Designing a nanobody against a DUF2199 domain-containing protein

The target, a DUF2199 domain-containing protein from Rhodobacterales: MSLLSLDARWRRFNDPDFRSPIDGRAFSGLYDLGFDAPDAWPHGPRPADQPLLEAGADRLSAELCRIGEARYLRAVIALPLRGTGEILYLAPWVQVAPADFYAWIESTGQDGATPHDRGPEAIEGLLANALPGFPEDEGTALRLMPAGAERPRATALAGPLSEAITDGISFDDLLDLYAAAGDDIRPHISAG

The starting nanobody: QVQLQESGGGLVQAGGSLRLSCAASGNTSSIDYTGWYRQAPGKEREFVAGISGGYIEYADSVKGRFTISRDNAKNTVYLQMNSLKPEDTAVYYCAADLSWDFRLYWGQGTQVTVSS

In silico complex, binder last:
């Protein structure tokens, strides 16, 4: 028996007919978190209708970033939600070596099946965003596994983020994570 | 708008040395990253060494034997190759990442042949 199946807050969070008694807000279950740029990005946000933002020598797209000599890839961190089959995905930025950055760009211009026959090596990098819910993991070492033309999947080598990737997070952890990201859901779904 | 020309290749005996040059012309102020790559017959092109500002990186197979450097006054990037081995035989290419996009622009290549 999953403890989550006994939690009324989980049922409300996933009930498309439930409305918050506070402000009438509807909920449709967990949602993933993206990050518009590495934390080191010193310029304004990239407009949604602009596929490439250039600021001097610095550049930012949805998947790639340069800041001076630094190179960044967008990656995916998967956090299983314990007690369900659902997964929270985070799409943070990761600082990588320039050789790995350009190798990644080159590899994604081809049919992914053939390059995978050679088994591309894992990419090492450093987490380039402060993740809500994981303040101790700022700048932590990550291992990125290529996923064809898709964003690479990242695991952390140590720390609370590594434990969360391996063991999953609770629903209370998820609510705390959303609150740290600026969306405090708990009051909306706790009231009877 | 940027043109890259490799030079300095040739035939050398194992244990010998060569210095490759990658001379850039055109709008060279846009060059931020320059890398050396190589392709042996029947193999995929592989990374050898890269330089971007103060950052330098080498492939494991060449660490301690090859040195990348830049002369900004000449707009030229060098690859000093020491203790050459027959497995270093390849066409060597330089490539640059121009400041206005993420795409690498490639030179035409220079042949390096290391005889035993």

The site spans a helix and neighbouring strands of the target. The helix presents P98, A99, F101 and Y102, while the strands carry L64, C65 and the arginines R59, R66 and R71, with L52 and E69 on nearby loops. The nanobody meets this surface mainly through its three binding loops, CDR1, CDR2 and CDR3. Numbering runs sequentially along each chain and follows no antibody scheme.

All structures and changes in binding described here are computed, not measured. Each candidate makes one or more replacements in the nanobody and is compared with the best design so far, which at first is the starting sequence.

1. What does L104F do in CDR3, where the binder's leucine rests against the target's Y102? Prediction: binding is much weaker, and the candidate has no reliable pose. Phenylalanine is just as hydrophobic, but its broad, rigid ring may not fit the space beside the tyrosine.

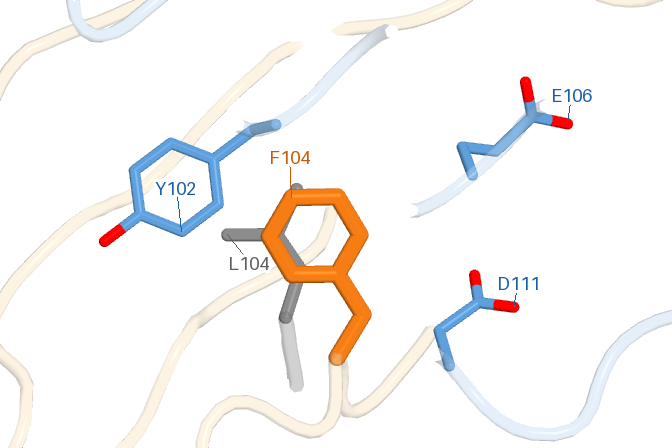
L104F beside target Y102, E106 and D111, with the old side chain in gray, the new one in orange and the target's residues in blue. Each close-up shows one of several predicted models, with close polar atoms joined by dashes; the text counts only contacts that most of the models share.

2. How does F102R fare? The binder's F102, in CDR3, sits among target L52, R59, L64, C65, R66 and F101. Prediction: much weaker binding, with no dependable placement on the target. Arginine would bring a positive charge into a partly hydrophobic pocket already flanked by arginines, a likely source of repulsion.

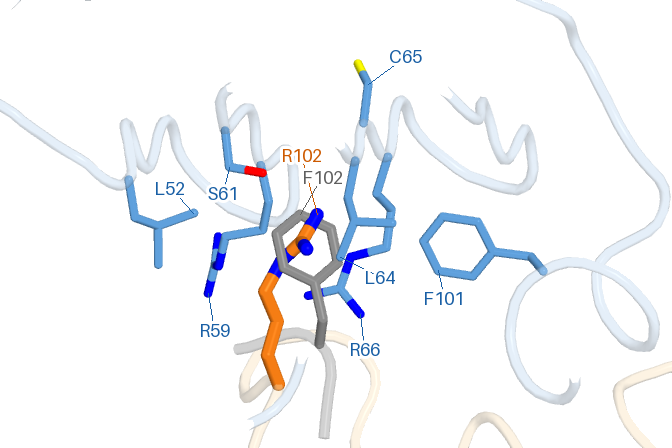
F102R with target L52, R59, L64, C65, R66 and F101.

3. What follows from D97Y? This CDR3 aspartate forms salt bridges with target R66 and R71, and both packs against and hydrogen-bonds to target Y102. Prediction: binding weakens sharply, and the pose is uncertain. Tyrosine is neutral and far larger, so it probably gives up the charge pairing and crowds the spot as well.

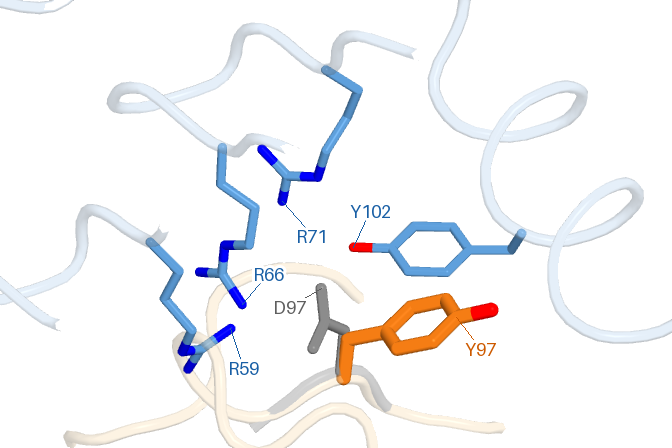
D97Y overlaid on the earlier design's pose, with target R59, R66, R71 and Y102.

4. What is the effect of Y33T in CDR1, where the binder's tyrosine lies against target P98 and Y102? Prediction: the candidate binds much more weakly and finds no convincing position. Aromatic rings pack well on proline and on each other, and threonine is probably too short to cover this part of the helix.

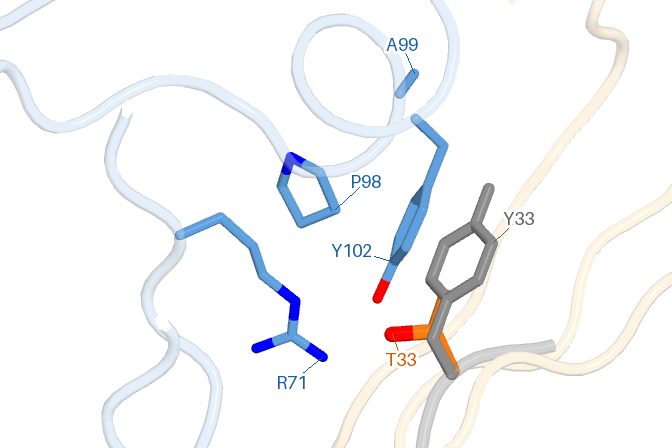
Y33T overlaid on the earlier design's pose, with target R71, P98, A99 and Y102.

5. What about Y33F+S52H? The binder's Y33 contacts target P98 and Y102, while its S52, in CDR2, only grazes target E69 and R71. Prediction: far weaker binding, without a trustworthy pose. The ring at 33 survives, so the missing hydroxyl may matter, or histidine may be too bulky at 52. This pair cannot separate the two.

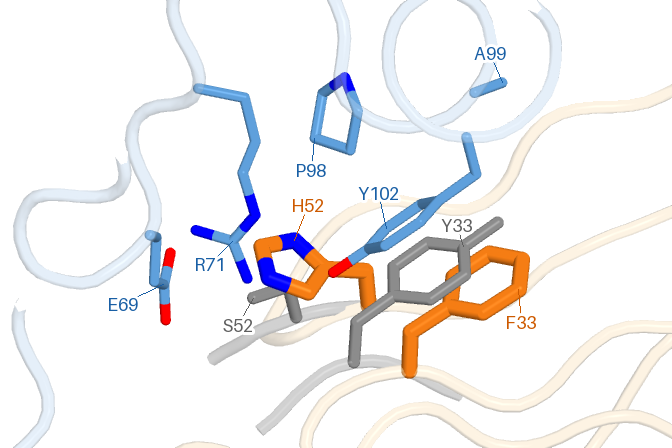
Y33F+S52H with target E69, R71, P98, A99 and Y102.

6. How does L104N change things at the binder leucine that touches target Y102? Prediction: binding falls off steeply, and the complex cannot be placed with confidence. Asparagine is close to leucine in size but polar. Together with L104F, this suggests that the position needs both a nonpolar surface and the right shape.

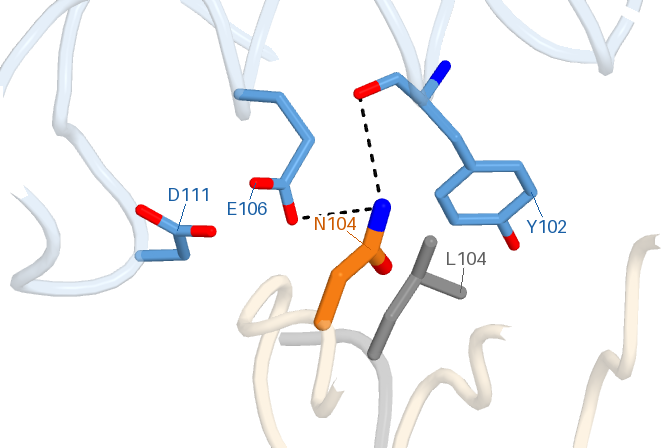
L104N with target Y102, E106 and D111.

7. What happens with F102M, at the binder ring that lies between the target's strands and its F101? Prediction: binding is weaker, though the drop is smaller than with arginine, and the pose is again doubtful. Methionine keeps the hydrophobic character, but a flexible chain may fill the pocket less completely than a flat ring.

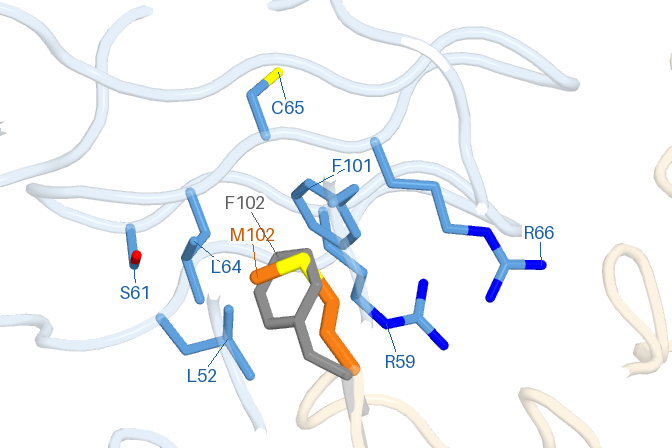
F102M with target L52, R59, L64, C65, R66 and F101.

8. Where does Y33V+S99D lead? The binder's Y33 packs on target P98 and Y102, and its S99, in CDR3, hydrogen-bonds through the backbone to target R59. Prediction: a large loss of binding, with no settled pose. Losing the ring at 33 could be enough, as it is with threonine, so little can be said about aspartate at 99.

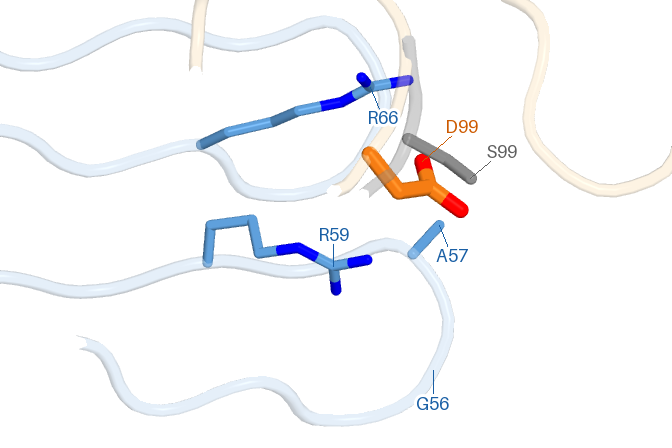
S99D with target G56, A57, R59 and R66.

9. What does W100E do? This CDR3 tryptophan makes only glancing contact with target L52, E54 and R59. Prediction: binding is much stronger, and this candidate becomes the best design so far. The glutamate brushes the same residues just as lightly, so its contacts do not explain the gain. Shedding a large, mostly unused hydrophobic group may help, as may adding negative charge near the target's arginines. W100E is carried forward.

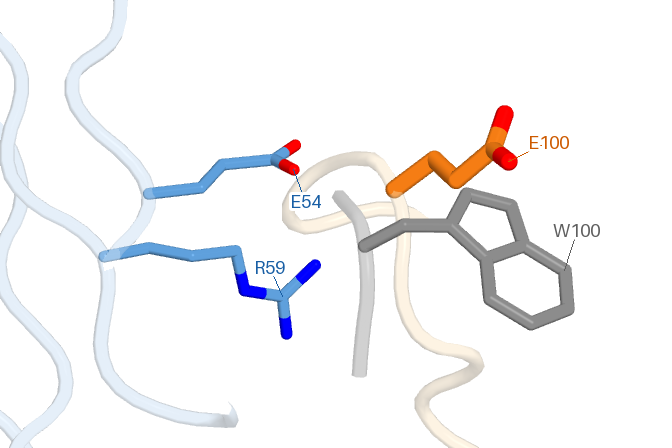
W100E with target E54 and R59.

10. How does D101N+F102G compare? In CDR3, the binder's D101 has a backbone hydrogen bond to target R59, and its F102 now contacts target L52, R59, L64, C65 and F101. Prediction: weaker binding. The asparagine loses that bond and just reaches target L64, while the glycine only skims target Y102 and I105. An emptied pocket is a plausible cause, though the pair also removes a negative charge.

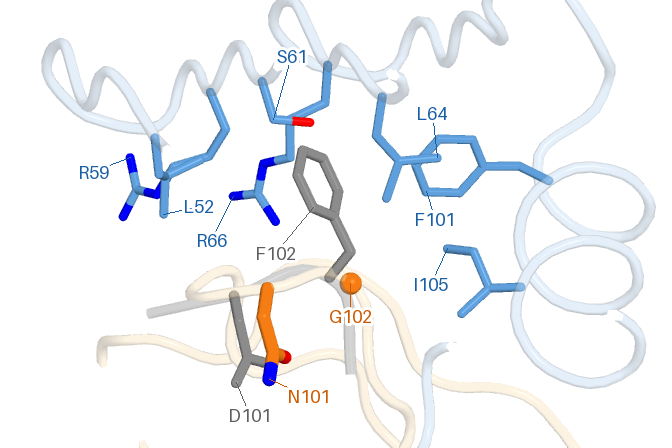
D101N+F102G with target L52, R59, L64, R66, F101 and I105.

11. What comes of D32E+F102N? The binder's D32, in CDR1, lies against target R66 and forms salt bridges with it and R71, while its F102 occupies the pocket by target L64 and F101. Prediction: binding is far weaker, and no reliable pose emerges. A polar amide seems ill suited to that pocket, but the longer acid at 32 could also contribute.

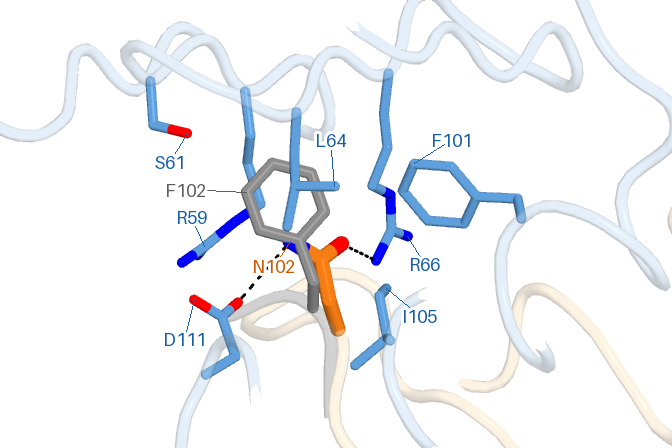
F102N with target R59, L64, R66, F101, I105 and D111.

12. What is the result of E57S? In the best design so far, this CDR2 glutamate hydrogen-bonds to the backbone of target A99. Prediction: much weaker binding, with the placement in doubt. Serine can form hydrogen bonds too, but it is probably too short for this one. It also lacks the negative charge that tends to suit the start of a helix, where A99 sits.

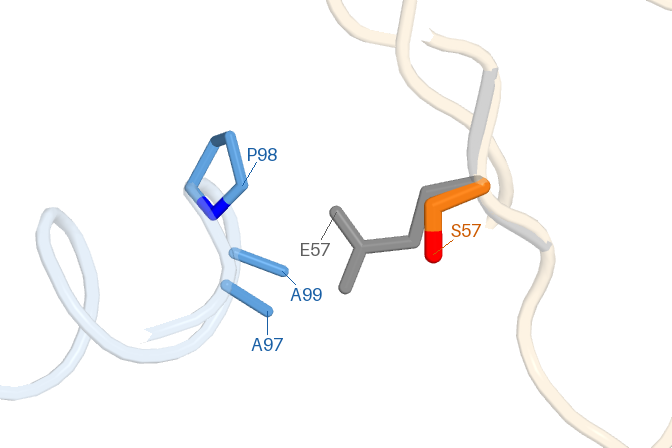
E57S overlaid on the earlier design's pose, with target A97, P98 and A99.

13. How does D97Y behave alongside W100E? Here the binder's D97 forms salt bridges with target R59, R66 and R71, and keeps its hydrogen bond and packing with target Y102. Prediction: binding is once more much weaker, with no credible pose. The same result in both backgrounds suggests that this cluster of arginines favors a compact, negatively charged partner.

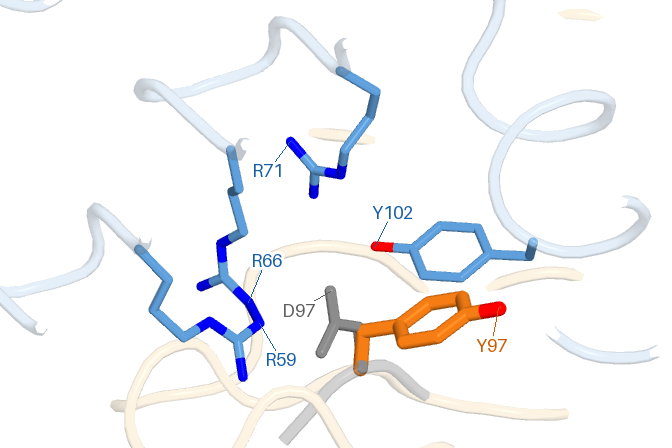
D97Y overlaid on the pose of the W100E design, with target R59, R66, R71 and Y102.

14. And S30D+D97Y? The binder's S30, in CDR1, lightly touches target R66, while its D97 pairs with the target's arginines and contacts target Y102. Prediction: the candidate binds far more weakly, and its position is uncertain. D97Y does this on its own, so an acid at 30 apparently cannot stand in for the one removed. What S30D would do alone is unknown.

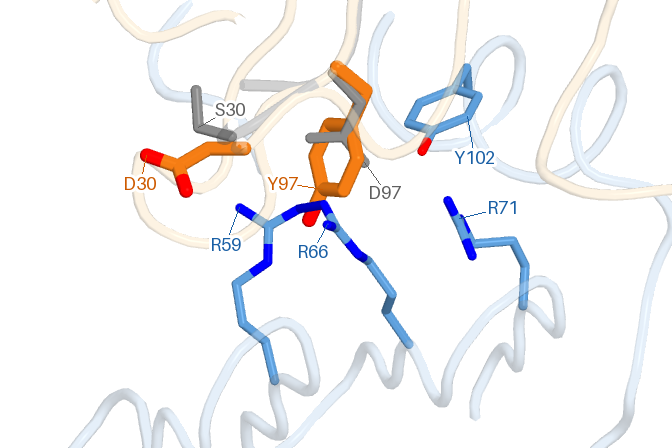
S30D+D97Y overlaid on the earlier design's pose, with target R59, R66, R71 and Y102.

15. What does G54I+F102Y bring? The binder's G54, in CDR2, makes a backbone hydrogen bond to target E69, and its F102 sits against target L52, R59, L64, C65 and F101. Prediction: a steep drop in binding, with no well-defined pose. Branched isoleucine may strain the loop, or the added hydroxyl at 102 may lack room or a partner. Either could be responsible.

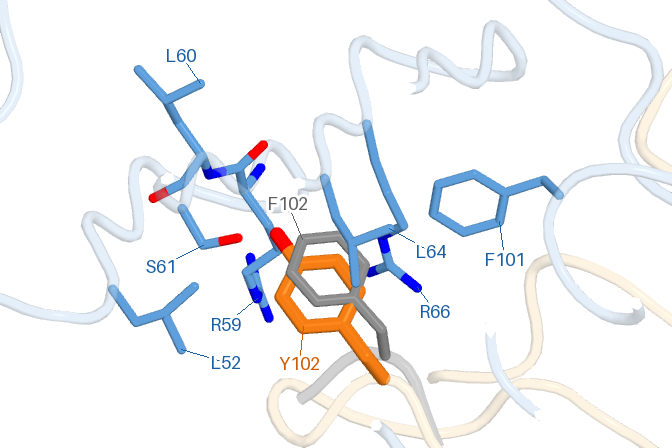
F102Y with target L52, R59, L60, L64, R66 and F101.

16. How does G54K+F102M fare, changing the same binder glycine by target E69 and the same ring in the pocket? Prediction: binding is about the same, so the best design so far stays in place. The lysine keeps the backbone bond to target E69, and the methionine packs on target R59, L64, R66 and F101. The binder's D101 gains a backbone hydrogen bond to target R66, while its D97 loses the salt bridge to target R71. Since F102M alone weakens predicted binding in the starting design, G54K or the inherited W100E may be compensating.

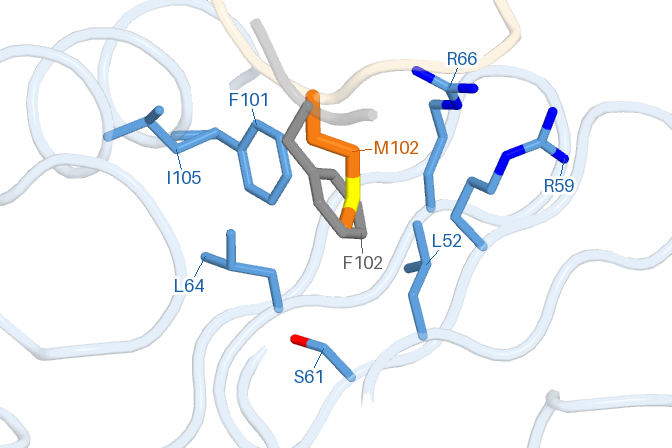
F102M with target L52, R59, L64, R66, F101 and I105.

17. What does S52T do in CDR2, where the binder's serine is only just within reach of target E69 and R71? Prediction: binding is stronger, making this the best design so far. Threonine packs against target E69 and P98. Its extra methyl group probably fills a small gap while the hydroxyl is retained, and a tight space would also fit the earlier result with histidine. S52T is carried forward with W100E.

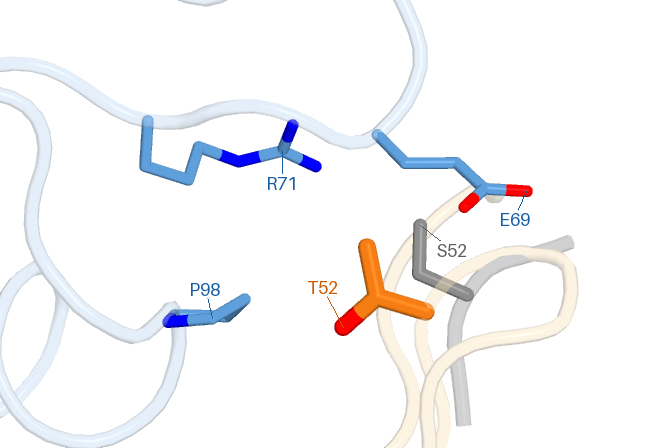
S52T with target E69, R71 and P98.

18. What happens with D32S+G54S? The binder's D32 now has a salt bridge to target R71, and its G54 has the backbone hydrogen bond to target E69. Prediction: stronger binding, and both replacements are kept. The binder's S32 hydrogen-bonds to target R71 in place of the salt bridge, while its S54 retains the backbone bond and adds a side-chain hydrogen bond to target E69. Small hydroxyl groups seem to suit this polar edge, though neither replacement is tested alone.

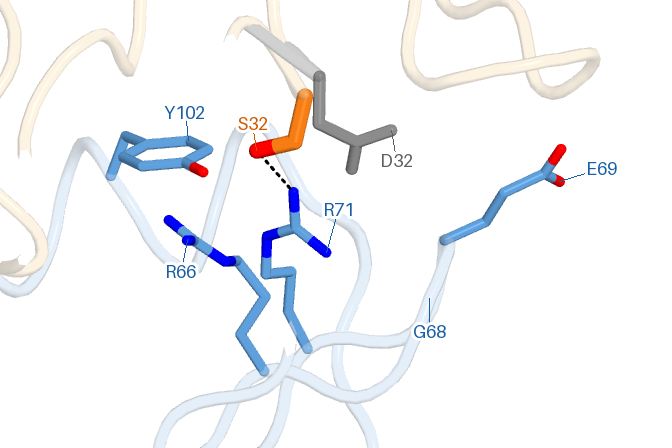
D32S with target R66, G68, E69, R71 and Y102.

The best design overall is D32S+S52T+G54S+W100E. Its predicted binding is much stronger than that of the starting nanobody, and its interface is modelled with confidence.

Its sequence: QVQLQESGGGLVQAGGSLRLSCAASGNTSSISYTGWYRQAPGKEREFVAGITGSYIEYADSVKGRFTISRDNAKNTVYLQMNSLKPEDTAVYYCAADLSEDFRLYWGQGTQVTVSS

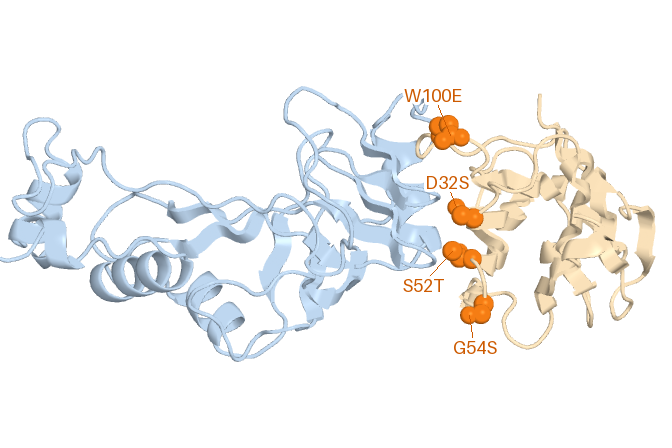
The whole final complex, with the target in pale blue, the binder in pale orange and the side chains that differ from the start as orange spheres.

So what does this target want from a binder? The predictions favor a core built on the nanobody's Y33, D97, F102 and L104. Position 102 does best with phenylalanine in the pocket by target L64 and F101, with methionine tolerated in one combination. Position 97 favors a short acid that can pair with target R66 and hydrogen-bond to target Y102. Tyrosine at 33 and leucine at 104 pack on the target's helix, and glutamate at 57 reaches the backbone of target A99.

Around that core, the predictions favor small hydroxyl-bearing side chains near target E69 and R71: threonine at binder position 52, and serines at 32 and 54 as a pair. At 100 they strongly prefer glutamate to tryptophan, for reasons the contacts leave open, especially as it ends up near the like-charged target E54.

The changes they disfavor are a positive charge at 102, a bulky neutral residue at 97, a shortened side chain at 33 or 57, and an aromatic or polar substitute at 104. Polar residues and glycine at 102 also look unpromising, although the uncharged ones appear only alongside other replacements.